Shaping a minibinder against an Anaerolineales protein

The binder covers a surface where a short loop, bearing an isoleucine and a proline, lies near a helical tryptophan, with charged side chains around this nonpolar patch. The surface belongs to the target, a putative pyridoxamine 5'-phosphate oxidase domain-containing protein from an Anaerolineales bacterium.

Target sequence: MLDHLRQRAVEALSSVHSVTLSTYGAAELQASSLPCEAVGLHLYLLLPIPSDHLLNLENHADVVVTTPLWQLRGTAVVLEAAACLPRLNLCHKPEAQWSRLVEIRPSQLNLRHPTKGGLIGWGFSETIDIDT

Starting binder, 67 residues: MQMELLSPNEPLVTVTFFGEKVEFLVVYENGKLYVEVVKSEVKDKEFIELQKKKIYKRFAEAFKIPQ

The target's loop carries Ile49 and Pro50, followed by a helix with Asp52, Leu55 and Glu58. A separate helical stretch presents Pro94, Glu95, Gln97 and Trp98, with Arg100 just beyond. The binder meets this surface with its strands, loops and helix.

All structures and changes in binding described here come from computation, and none has been measured. Each variant is compared with the parent sequence, meaning the best design up to that point.

1. What happens when P8E, V13A and R58Y are made together? Prediction: binding is greatly diminished. In the parent sequence, binder Pro8 rests on target Pro94 and makes backbone hydrogen bonds to Gln97 and Trp98, while binder Val13 meets target Pro50. Binder Arg58 lies along the target's Pro50, Leu54 and Leu55 and forms a salt bridge with its Glu58. The variant cannot be placed reliably on the target. Lost charge pairing and a smaller side chain at position 13 may both contribute, but their effects cannot be separated. The parent sequence stays.

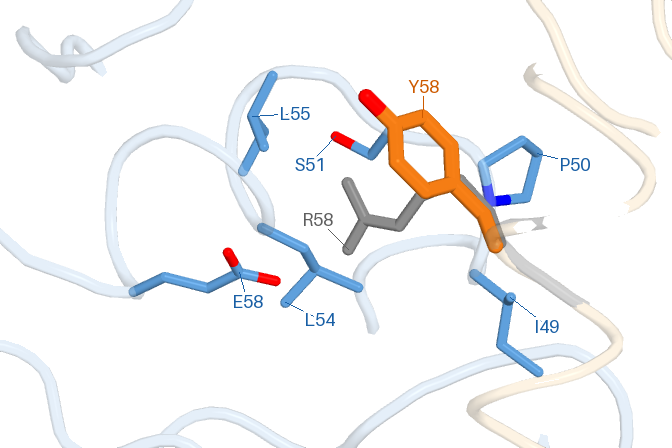
R58Y, with the variant laid onto the earlier design's pose, shows the old side chain in gray, the new one in orange and target residues including Pro50, Leu54, Leu55 and Glu58 in blue. These views use one predicted model apiece and draw its polar contacts as dashes; only those that persist from model to model count as bonds in the text.

2. How does L5F, in the binder's first strand, affect binding? Prediction: the effect is negative. Binder Leu5 fits against target Pro94, Glu95 and Trp98, whereas phenylalanine keeps Glu95 and Trp98 but loses Pro94. A flat ring probably follows this helical surface less well than a branched aliphatic side chain. Leucine is retained.

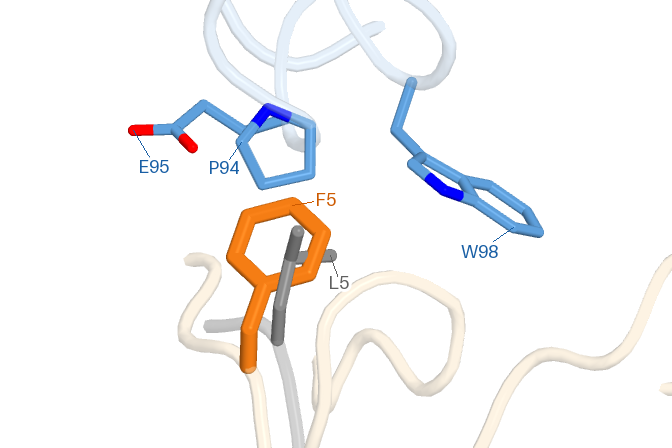
L5F is shown beside target Pro94, Glu95 and Trp98.

3. What follows from combining M1W, P8M and Y28F? Prediction: this variant is a much poorer predicted binder. Binder Trp1 still meets target Pro50, and binder Phe28 still meets target Trp98. Met8, in a binder loop, only grazes Trp98, giving up proline's contact with target Pro94 and its backbone hydrogen bonds to Gln97 and Trp98. That makes the loop a plausible source of the loss, although P8M is not tested alone. None of these substitutions is kept.

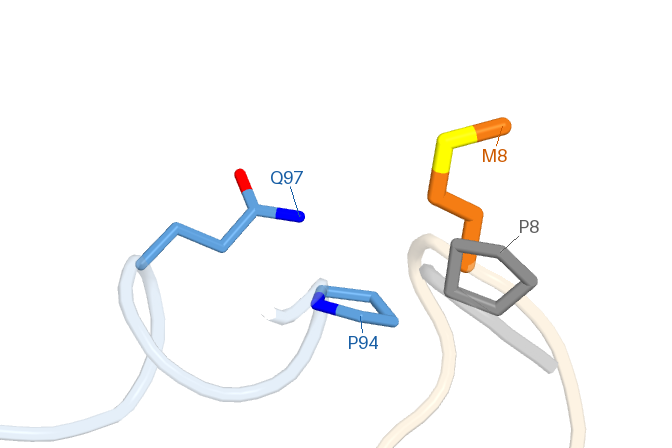
P8M is shown with target Pro94 and Gln97.

4. How does the binder fare with M3V, A62W and F63V? Prediction: the effect is strongly negative. In the parent sequence, binder Met3 lies against target Pro48 and Trp98. On the binder's helix, Ala62 touches target Ile49 and makes a backbone hydrogen bond to Arg100, while Phe63 spans target Ile49 and Trp98. No dependable bound arrangement emerges for the variant. The valines may leave gaps and the tryptophan may crowd its site, but either reason is an inference. The set is discarded.

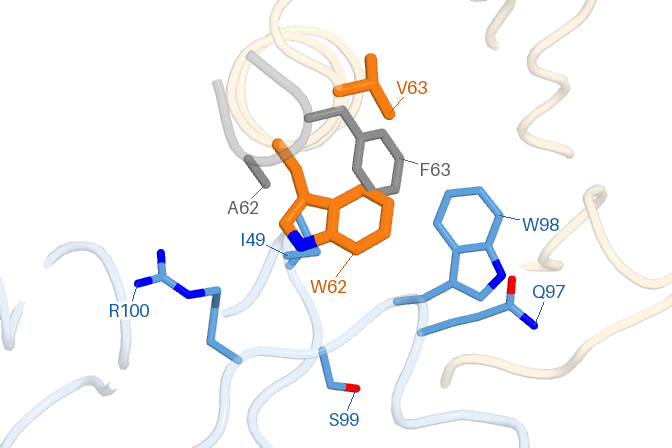
A62W and F63V appear among target Ile49, Gln97, Trp98, Ser99 and Arg100.

5. What does P11A do in the binder's second strand? Prediction: binding is essentially unchanged. Alanine contacts target Trp98 as proline does, and binder Val26 now reaches that ring too. Meanwhile, binder Pro8 and Asn9 lose their hydrogen bonds to the target's Gln97 and Trp98 segment. The added packing may offset that loss, or those bonds may contribute little. The parent sequence keeps Pro11.

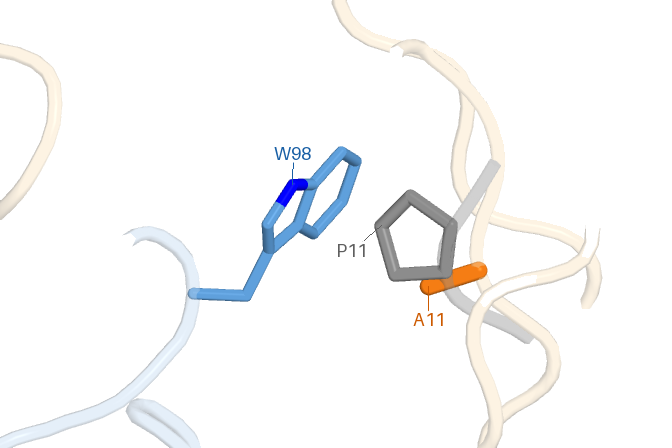
P11A is shown next to target Trp98.

6. What is the effect of L5T, A62E and F63D together? Prediction: the combination is expected to diminish binding sharply. Binder Leu5, Ala62 and Phe63 normally cover nonpolar surface on target Pro94, Trp98 and Ile49, and all become polar or charged. The variant's position on the target is uncertain, so its contacts cannot be read. Burying carboxylates against nonpolar groups is generally costly, which offers a likely explanation. The parent sequence is unchanged.

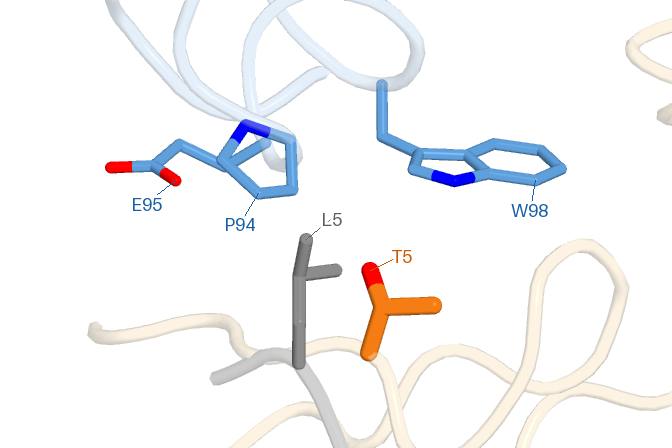
L5T is shown with target Pro94, Glu95 and Trp98.

7. How does E61K, on the binder's helix, change things? Prediction: this substitution is predicted to boost binding. Binder Glu61 sits close to target Glu58, placing negative charges side by side. Lysine replaces that repulsion with a salt bridge, and binder Lys64 also gains a salt bridge with target Glu80. Because the substitution is made alone, the gain belongs to it, most likely through better charge matching. E61K enters the parent sequence.

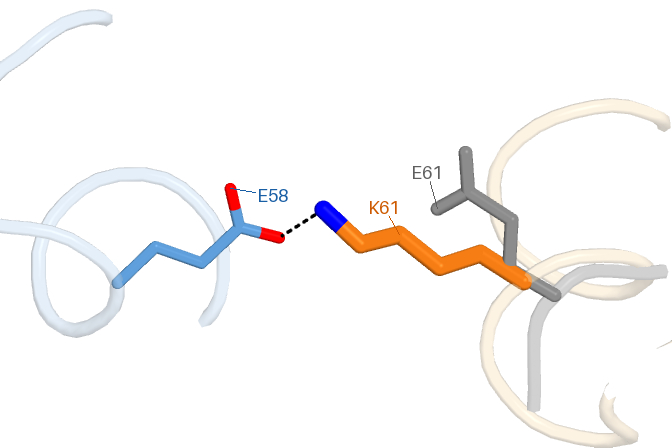
E61K is shown beside target Glu58.

8. What happens with P8D in the binder's loop? Prediction: binding stays about level. Aspartate preserves the backbone hydrogen bonds to target Gln97 and Trp98 and adds a contact with Pro94, which Pro8 lacks in the current parent sequence. Main-chain bonds need no particular side chain provided the loop holds its shape, as it appears to here, unlike in the variant containing Met8. Pro8 stays.

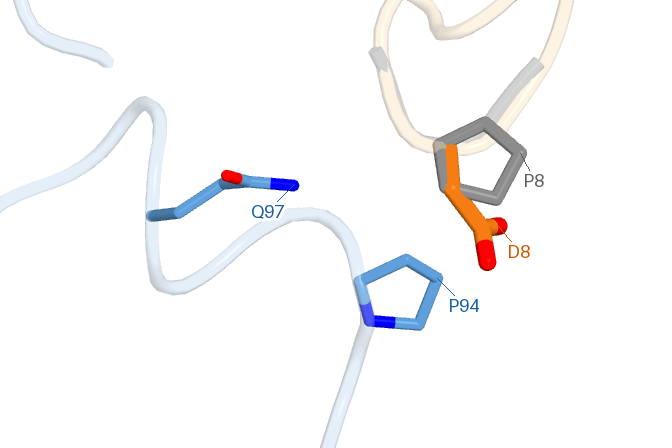
P8D appears with target Pro94 and Gln97.

9. How does the binder respond to F63L? Prediction: the variant is a poorer predicted binder. Phe63, at the end of the binder's helix, presses against target Ile49 and Trp98. Leucine loses Ile49 and makes only glancing contact with target Trp98 and Arg100. Being nonpolar is apparently insufficient here, and the reach of the aromatic ring seems to matter. Phenylalanine is retained.

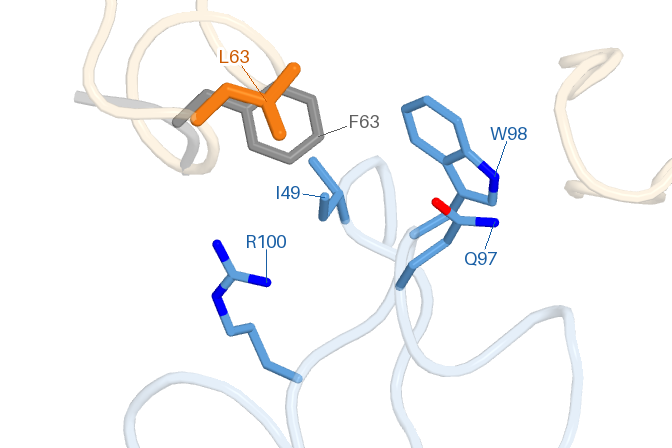
F63L is shown among target Ile49, Gln97, Trp98 and Arg100.

10. What comes of F59V, K61E and A62P together? Prediction: the effect on binding is large and negative. In the parent sequence, binder Phe59 contacts target Ile49, Pro50 and Trp98, binder Lys61 pairs with target Glu58, and binder Ala62 meets target Ile49 and Arg100. The variant settles into no trustworthy pose. Each substitution has a possible cost: valine covers less surface, glutamate reverses the favorable change of variant 7, and proline can distort a helix. None is carried forward.

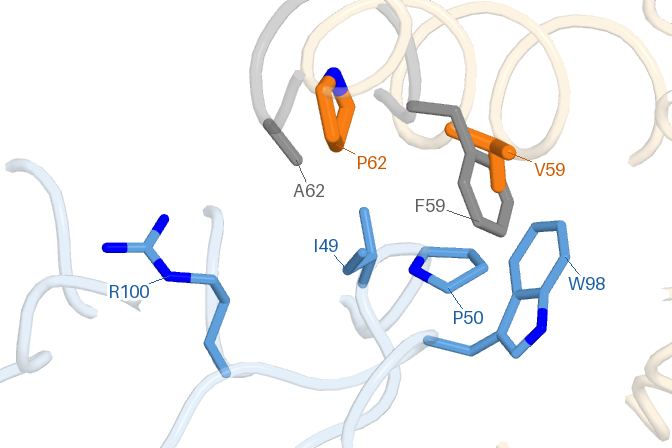
F59V and A62P are shown with target Ile49, Pro50, Trp98 and Arg100.

11. What do M1Y, L5W and A62Y do in combination? Prediction: binding is strongly diminished. Binder position 1 trades a faint contact with target Pro50 for one with Asp52. Binder Trp5 keeps target Trp98 but loses Pro94 and Glu95, echoing the loss of Pro94 with L5F. Binder Tyr62 retains alanine's contacts and adds packing against target Leu54 and Arg100, while binder Val26 gains target Trp98. Extra contacts therefore need not mean a better fit, though no single substitution can be blamed. The parent sequence stands.

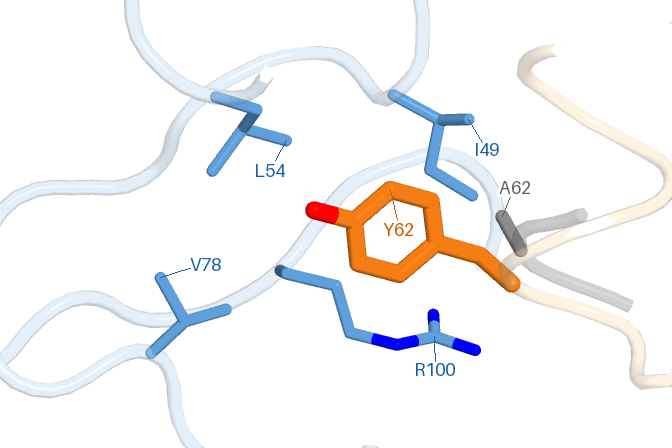
A62Y appears with target Ile49, Leu54, Val78 and Arg100.

12. What does Y28F do by itself? Prediction: the effect is about neutral. Either ring, projecting from the binder's third strand, lies against target Trp98, so the tyrosine hydroxyl seems dispensable. This also suggests that the loss in variant 3 comes mainly from its other substitutions. Tyr28 remains.

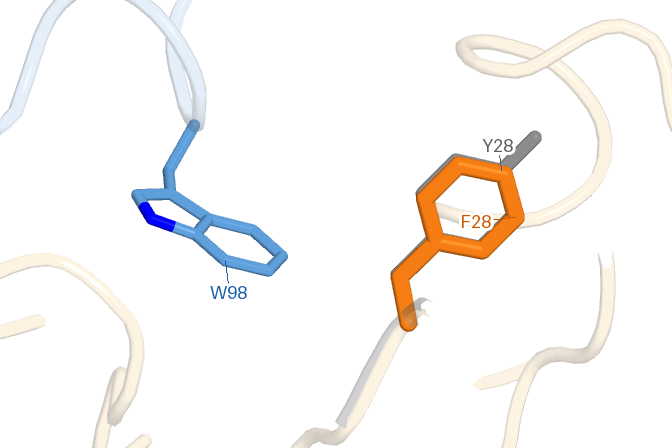
Y28F is shown beside target Trp98.

13. How does L5F behave with Lys61 in the binder? Prediction: it is again expected to diminish binding. Phenylalanine keeps target Glu95 and Trp98 and loses Pro94 as before, and this time binder Pro8 also loses its backbone hydrogen bond to target Gln97. The same outcome in both backgrounds supports a preference for leucine's shape, and Leu5 stays.

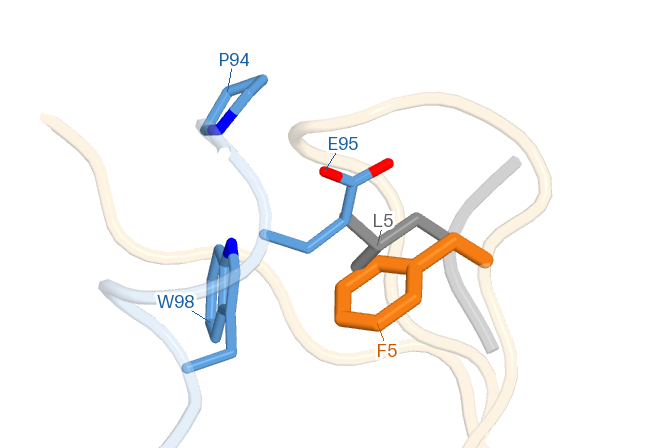
L5F is drawn with target Pro94, Glu95 and Trp98.

14. What results from M3F, P11M and A62E together? Prediction: this is a far poorer predicted binder. Binder Phe3 keeps target Pro48 and Pro50 but loses Trp98, which binder Met11 still touches and Val26 now reaches. Binder Glu62 stays on target Ile49 and exchanges the backbone hydrogen bond to Arg100 for packing and a salt bridge. Binder Lys54 also pairs with target Asp52. However, binder Asn9, Val13 and Lys64 lose their respective contacts with target Gln97, Pro50 and Glu80. The new charge pairs apparently cannot make up for the disturbed fit, and the variant is dropped.

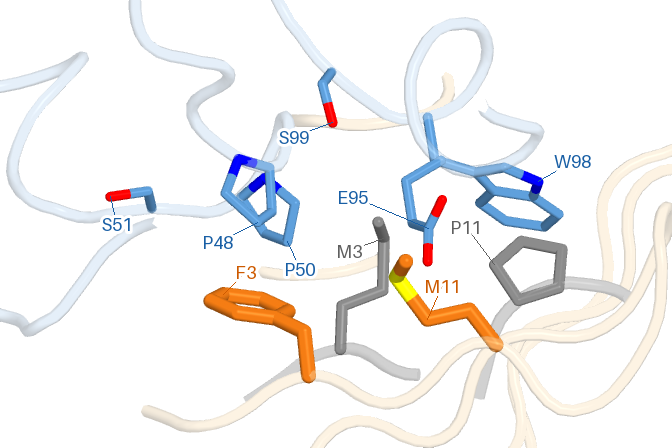
M3F and P11M are shown with target residues including Pro48, Pro50, Glu95 and Trp98.

15. How do E10Q, K54E and K64N act together? Prediction: the effect is positive. Binder positions 10, in the second strand, and 54, in the helix, have no persistent contact with the target before or after. Asn64, in a binder loop, gives up lysine's salt bridge with target Glu80. These contacts do not explain the gain, and no substitution can be credited separately. All three join the parent sequence.

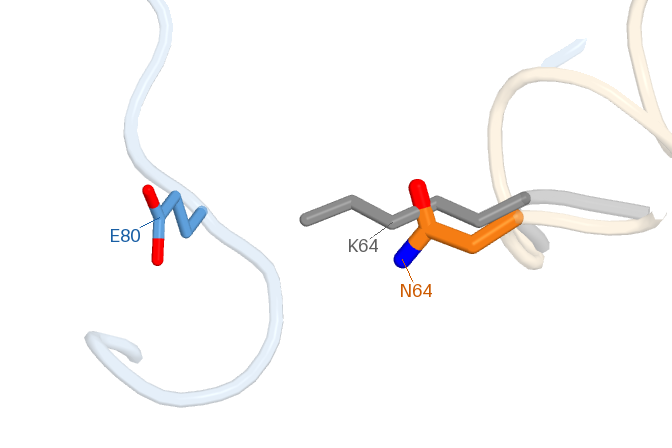
K64N is shown with target Glu80.

16. What happens with P11G, V13R and R58W? Prediction: the set is predicted to diminish binding greatly. In the parent sequence, binder Pro11 rests on target Trp98 and binder Val13 on target Pro50. Binder Arg58 now lies against Pro50, hydrogen bonds to its backbone and forms a salt bridge with target Asp52. The variant has no reliable placement. Glycine may loosen the strand, Arg13 brings charge to a nonpolar contact, and tryptophan cannot supply the salt bridge, but their shares of the loss are unknown. The parent sequence is kept.

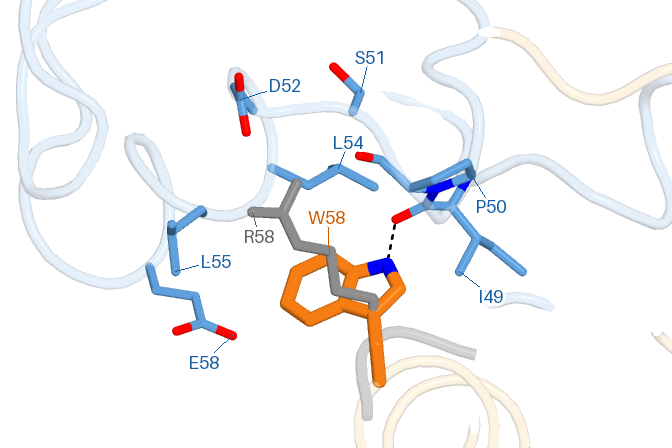
R58W appears among target residues including Pro50, Asp52, Leu55 and Glu58.

The best design overall is variant 15, which carries E10Q, K54E, E61K and K64N. It is a far better predicted binder than the starting design, and its interface is modelled with confidence.

Final sequence: MQMELLSPNQPLVTVTFFGEKVEFLVVYENGKLYVEVVKSEVKDKEFIELQKKEIYKRFAKAFNIPQ

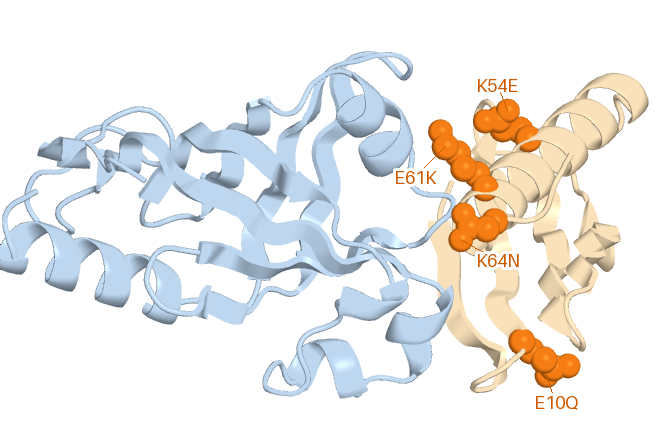
The whole final complex shows the target in pale blue and the binder in pale orange, with side chains that differ from the start as orange spheres.

Against this target, the predictions favor close nonpolar coverage of Ile49, Pro50 and Trp98. The binder's helix supplies Phe59 and Phe63, with phenylalanine preferred over leucine at 63, and its strands supply Met3, Leu5, Pro11, Val13 and Tyr28. Leucine suits position 5 better than an aromatic ring. Small Ala62 looks safest, although its replacements, like those of Met3, Val13, Arg58 and Phe59, occur only in combinations. Aspartate at 8, alanine at 11 and phenylalanine at 28 are each tolerated.

Around that patch, the predictions favor a positive side chain at binder position 61, facing target Glu58. They also support keeping binder Arg58 near target Pro50 and Asp52, and the loop at positions 8 and 9 near target Gln97, though its hydrogen bonds do not appear essential. They argue against an acid at 61, and against combinations that shrink, enlarge or charge the central nonpolar side chains, even when new contacts appear.